# Antibody Fv substitutions against an S4 domain protein

The target was the RNA-binding S4 domain-containing protein from Flavobacteriia.

Target sequence: MDKKNFKLKEGQPYITLNNLLQVVGIAQTGGHAKIIIQNEEVLVNGLVETRIRNKLVIGDVINTNNIQIEIE

Starting Fv, with heavy (HC) and light (LC) chains each numbered sequentially: VH: QVQLVQSGAEVKKPGASVKVSCKAFGYTFINYQIHWVRQAPGQGLEWVGWIYPLAGRPNYAQKFQGRVTMTRDTSISTAYMELSRLRSDDTAVYYCARLHPTMQALDIWGQGTMVTVSS VL: DIQMTQSPSSVSASVGDRVTIACRASESIEKYLNWYQQRPGKAPQLLIYAASKLYSGVPSRFSGSGSGTDFTLTINSLQPEDFATYYCQQTDNRLATFGGGTKLEIK

All structures and binding outcomes here were predicted in silico rather than measured.

## Round 1: HC Q33I

With HC Q33I in place, the binder was predicted to fall far short of the starting design, the first incumbent. In CDR-H1, HC Q33 had hydrogen-bonded to the backbone of target N45. An isoleucine side chain cannot make that bond, which may explain the drop, although the variant could not be placed reliably on the target.

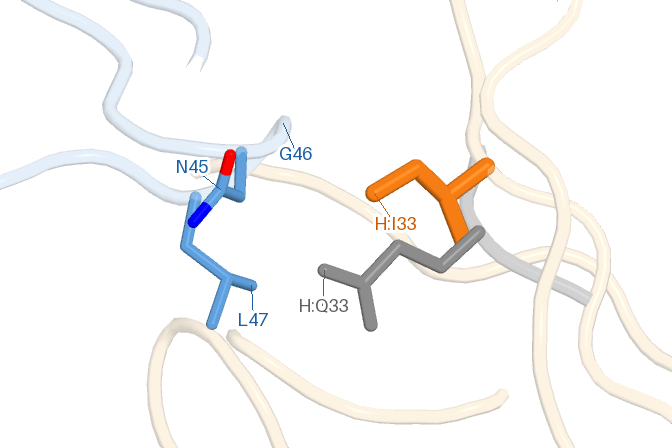
HC Q33I beside target N45, G46 and L47, with the old side chain in gray, the new one in orange and target residues in blue. In every panel, a dashed line is a polar contact in that particular model; the text follows the consensus of the predictions, so the two can differ.

## Round 2: HC Y52S

The predicted effect of HC Y52S on affinity was strongly detrimental. This CDR-H2 tyrosine had rested against target N45, G46 and V61 and hydrogen-bonded to target N63. Serine is probably too small to cover that surface, but the modelled complex was too uncertain to show its contacts.

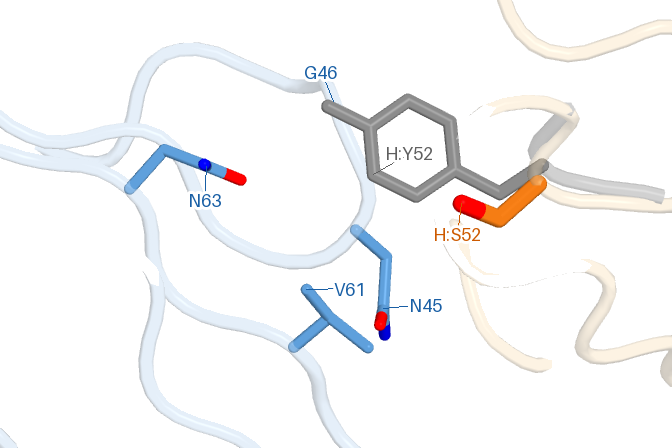
HC Y52S laid onto the earlier design's pose, with target N45, G46, V61 and N63.

## Round 3: HC A55L

Introducing HC A55L gave a decline in predicted binding. Alanine and leucine both touched target V61 from CDR-H2. Nearby, HC R57 gained a hydrogen bond to target N45 but lost its packing and salt bridge with target E70. The extra bulk may have disturbed this neighbour while finding no new partner of its own.

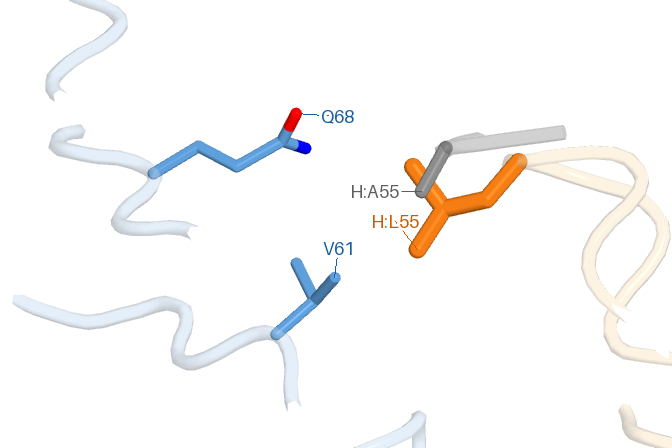
HC A55L near target V61 and Q68.

## Round 4: HC R57N

The HC R57N variant's modelled engagement with the target intensified greatly, and it became the incumbent. In CDR-H2, arginine had lain against target G59 and E70, forming a salt bridge with the latter. Asparagine instead hydrogen-bonded to target N45 and the backbone of target G59, and packed against target V61. A compact residue seemed to suit this spot better than a long, charged one, even at the cost of the salt bridge.

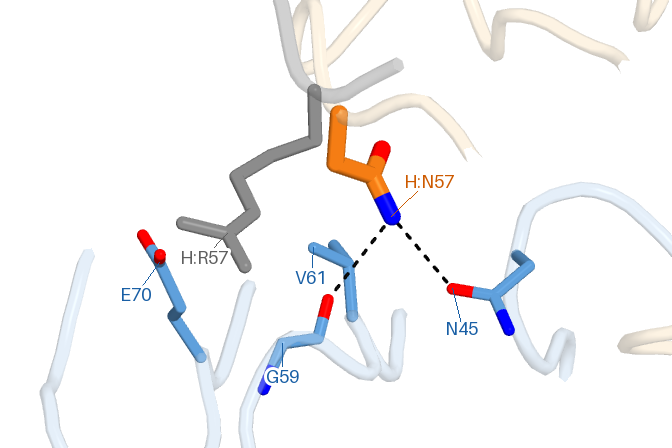
HC R57N among target N45, G59, V61 and E70.

## Round 5: HC A55H

The binder was modified through HC A55H, and its computed affinity fell sharply. Histidine kept alanine's contact with target V61, but HC N57 lost both its hydrogen bond to target N45 and its packing against target V61. As with leucine, a larger residue altered the contacts at HC 57, suggesting that HC 55 had little room to spare.

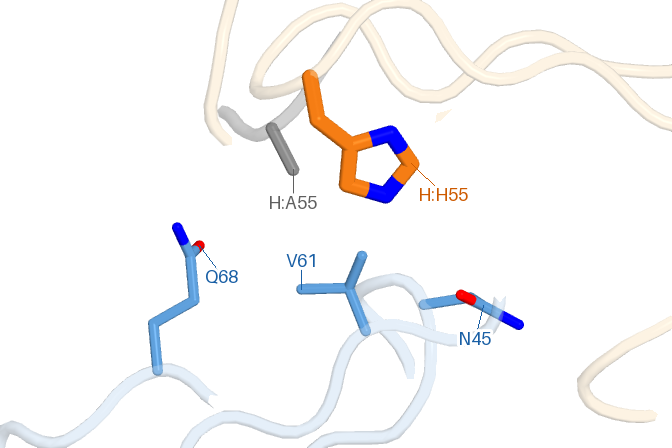
HC A55H with target N45, V61 and Q68.

## Round 6: HC W50T

With HC W50T in place, the binder was predicted to underperform the incumbent by a wide margin. The CDR-H2 tryptophan had leaned on target N45, whereas threonine made no lasting contact and the binding pose shifted. New contacts appeared, including a hydrogen bond from HC Q104 to target R51. However, HC Q33 lost its bond to the target N45 backbone, HC Y52 left target G46, and HC A55 left target V61. The broad indole ring may have helped seat this whole patch.

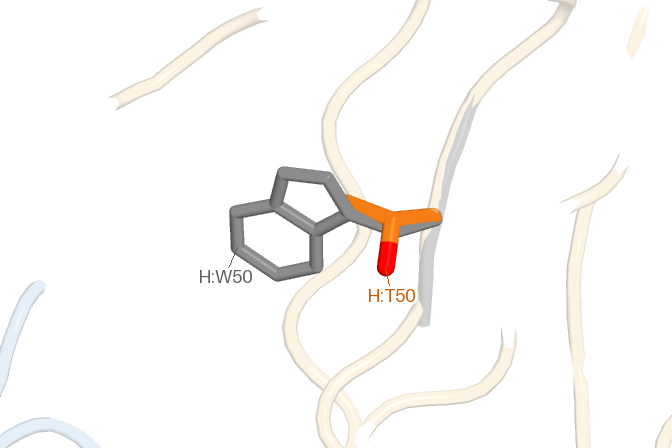
HC W50T, with the old binder laid onto the new pose and no target residue near enough to draw.

## Round 7: HC L54I

The expected effect of HC L54I on affinity was detrimental. This CDR-H2 leucine had only grazed target M1, N63 and Q68, and isoleucine brushed just M1 and Q68. Meanwhile, HC Y52 gained packing against target V61 and a hydrogen bond to target N63. These contacts did not explain the decline, though branching close to the backbone might have suited the loop poorly.

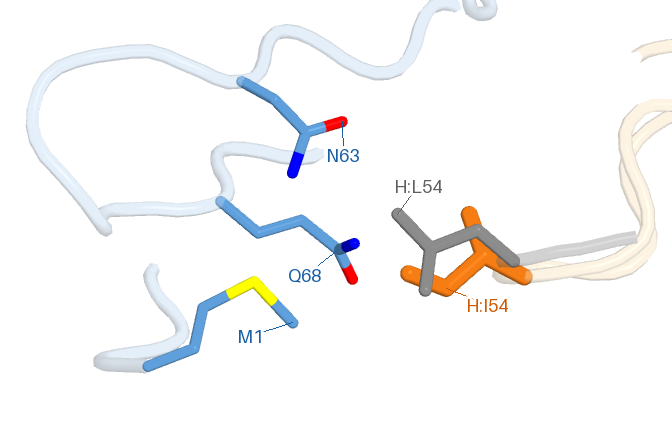
HC L54I near target M1, N63 and Q68.

## Round 8: LC N93S

Introducing LC N93S produced no appreciable shift in predicted binding, so the incumbent stayed. In CDR-L3, serine preserved asparagine's packing against target V44 and its main-chain hydrogen bond to target N45. It gave up contact with target L47 and hydrogen bonds to target E49 and N54. Those bonds apparently added little, as is common where water can satisfy the same polar groups.

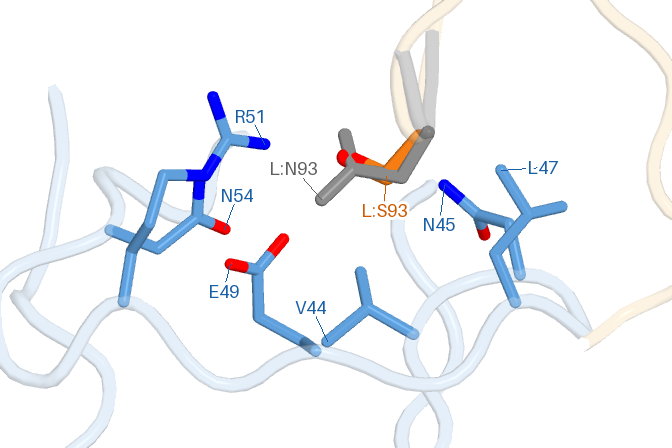
LC N93S with target V44, N45, L47, E49, R51 and N54.

## Round 9: HC W50R

The HC W50R variant's engagement with the target was predicted to fade severely. Arginine still lay against target N45, as tryptophan had, so the contacts alone did not account for the loss. Taken with the threonine result, this suggested that the position needed a broad, rigid aromatic face, which a flexible, charged chain cannot supply.

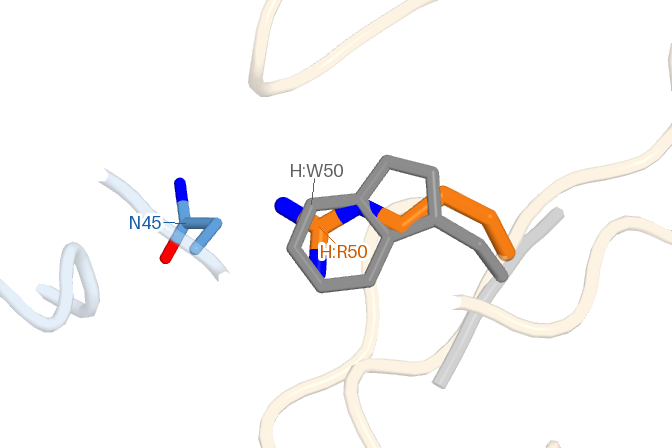
HC W50R beside target N45.

## Round 10: HC Q104H

With HC Q104H in place, the binder was predicted to outbind the incumbent, and the substitution was carried forward alongside HC R57N. In CDR-H3, both glutamine and histidine packed against target L47 and hydrogen-bonded to the backbone of target V48. No new contact explained the gain. The ring may have offered the leucine a flatter surface while holding its hydrogen-bonding group more rigidly.

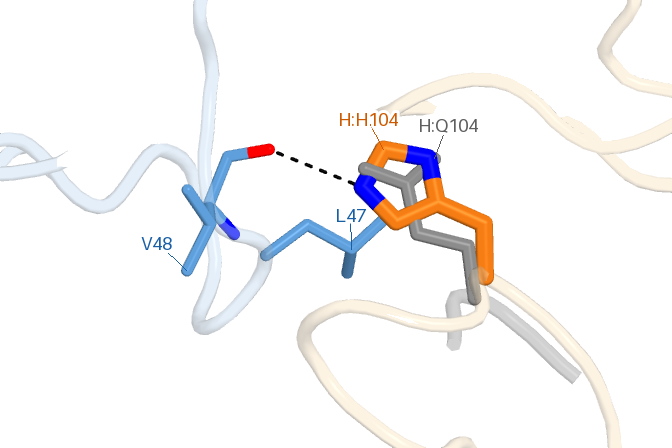
HC Q104H beside target L47 and V48.

## Round 11: LC D92Y

The computed effect of LC D92Y on affinity was beneficial, and this variant became the incumbent. The CDR-L3 aspartate had made only glancing contact with target L47 and R51. Tyrosine packed against target R51 and hydrogen-bonded to it through its own backbone. Next door, LC N93 lost its packing against target V44 and its bonds to target N45 and E49. Aromatic rings pair well with arginine, and that interaction plausibly outweighed the losses.

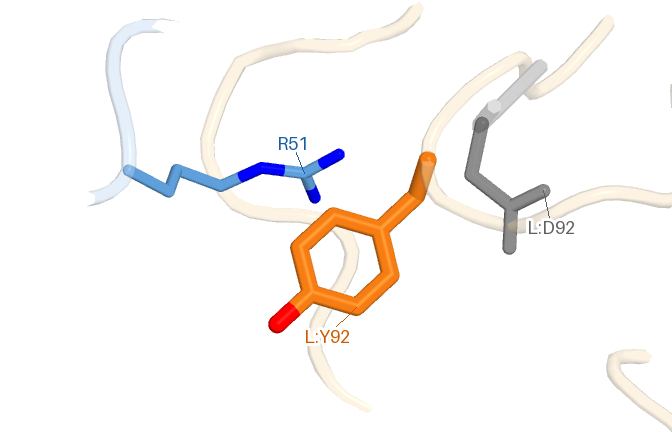
LC D92Y beside target R51.

## Round 12: HC Y52F

Introducing HC Y52F left predicted binding essentially unchanged, and tyrosine was retained. Both rings covered target N45 and G46. In this incumbent, HC Y52 no longer had its original hydrogen bond to target N63, so removing the hydroxyl presumably cost little. Set beside the serine variant, this pointed to the ring as the important feature.

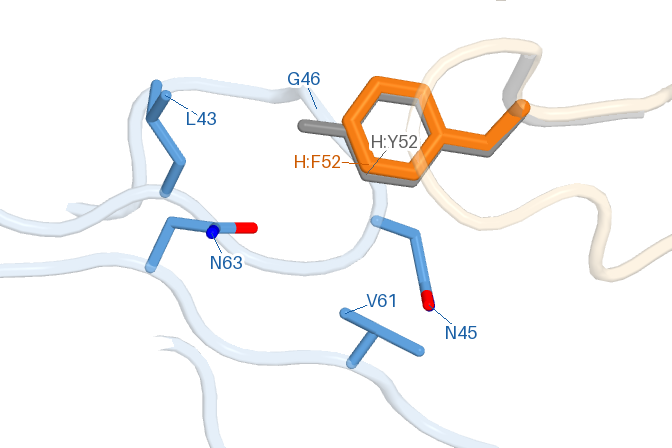
HC Y52F with target L43, N45, G46, V61 and N63.

## Round 13: HC N57P

The HC N57P variant's modelled engagement remained about steady, and asparagine stayed. Proline touched target G59 but lacked asparagine's hydrogen bonds to target N45 and G59 and its packing against target V61. The earlier gain at this position may therefore have owed more to replacing arginine with something compact than to those particular bonds.

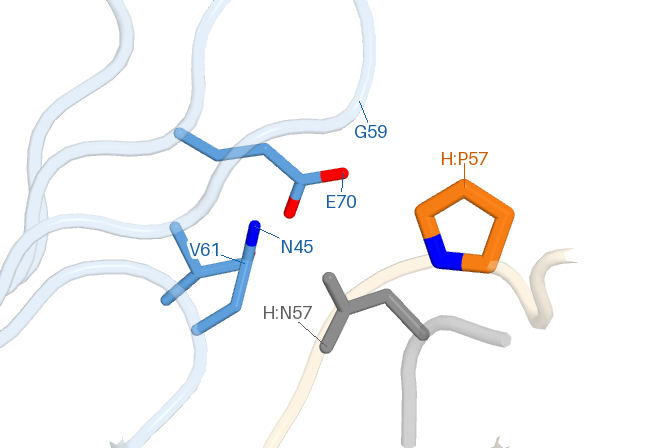
HC N57P among target N45, G59, V61 and E70.

## Round 14: HC P101Q

The binder was altered through HC P101Q, and its predicted affinity held roughly level, leaving the incumbent in place. Both residues bonded from the CDR-H3 backbone to the backbone of target V48. Glutamine added a hydrogen bond to the target G46 backbone, and HC Y52 picked up contact with target V61. Any benefit may have been offset by the loss of proline's rigidity.

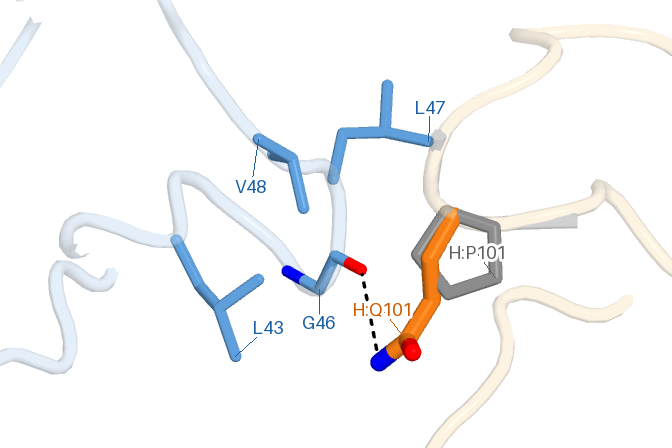
HC P101Q near target L43, G46, L47 and V48.

## Round 15: HC T102Y

With HC T102Y in place, the binder was expected to roughly match the incumbent, and the substitution was not kept. The CDR-H3 threonine had rested on target V48, and tyrosine held that contact while also reaching target E40. Covering a charged, probably well-hydrated side chain may have offered little net reward.

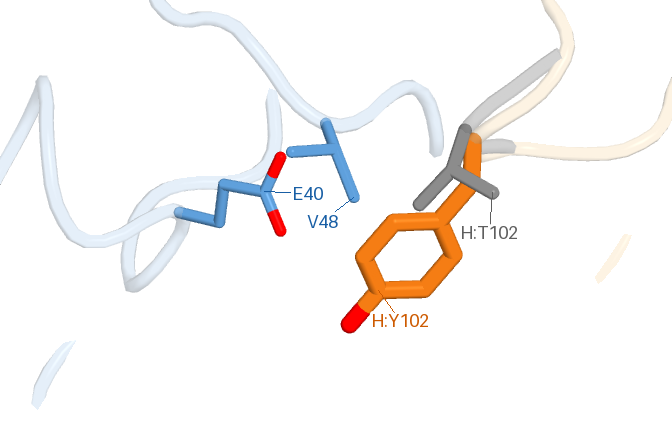
HC T102Y beside target E40 and V48.

## The resulting design

The overall best design carried HC R57N, HC Q104H and LC D92Y. It was predicted to bind far better than the start, and its interface was modelled with confidence.

Final sequence: VH: QVQLVQSGAEVKKPGASVKVSCKAFGYTFINYQIHWVRQAPGQGLEWVGWIYPLAGNPNYAQKFQGRVTMTRDTSISTAYMELSRLRSDDTAVYYCARLHPTMHALDIWGQGTMVTVSS VL: DIQMTQSPSSVSASVGDRVTIACRASESIEKYLNWYQQRPGKAPQLLIYAASKLYSGVPSRFSGSGSGTDFTLTINSLQPEDFATYYCQQTYNRLATFGGGTKLEIK

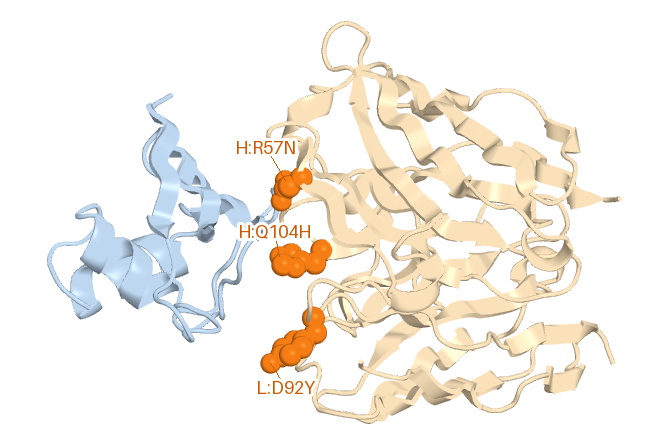
The whole final complex, with the target in pale blue, the binder in pale orange and the side chains that differ from the start as orange spheres.

## What this target wanted from a binder

The predictions favored close coverage of the target loop from N45 to V48. Around target N45, that meant a hydrogen-bonding glutamine at HC 33, tryptophan at HC 50 and either tyrosine or phenylalanine at HC 52. Beside target G59 and V61, they favored a small alanine at HC 55 and a compact asparagine or proline at HC 57.

Rings were preferred at HC 104, where histidine met target L47 and V48, and at LC 92, where tyrosine joined LC Y32 against target R51. HC L99 also touched target L47, and LC R94 formed a salt bridge with target D60, though neither was varied. LC 93, HC 101 and HC 102 tolerated the replacements tried.

The predictions argued against isoleucine at HC 33 or HC 54, losing the aromatic ring at HC 50 or HC 52, adding bulk at HC 55, and keeping arginine at HC 57.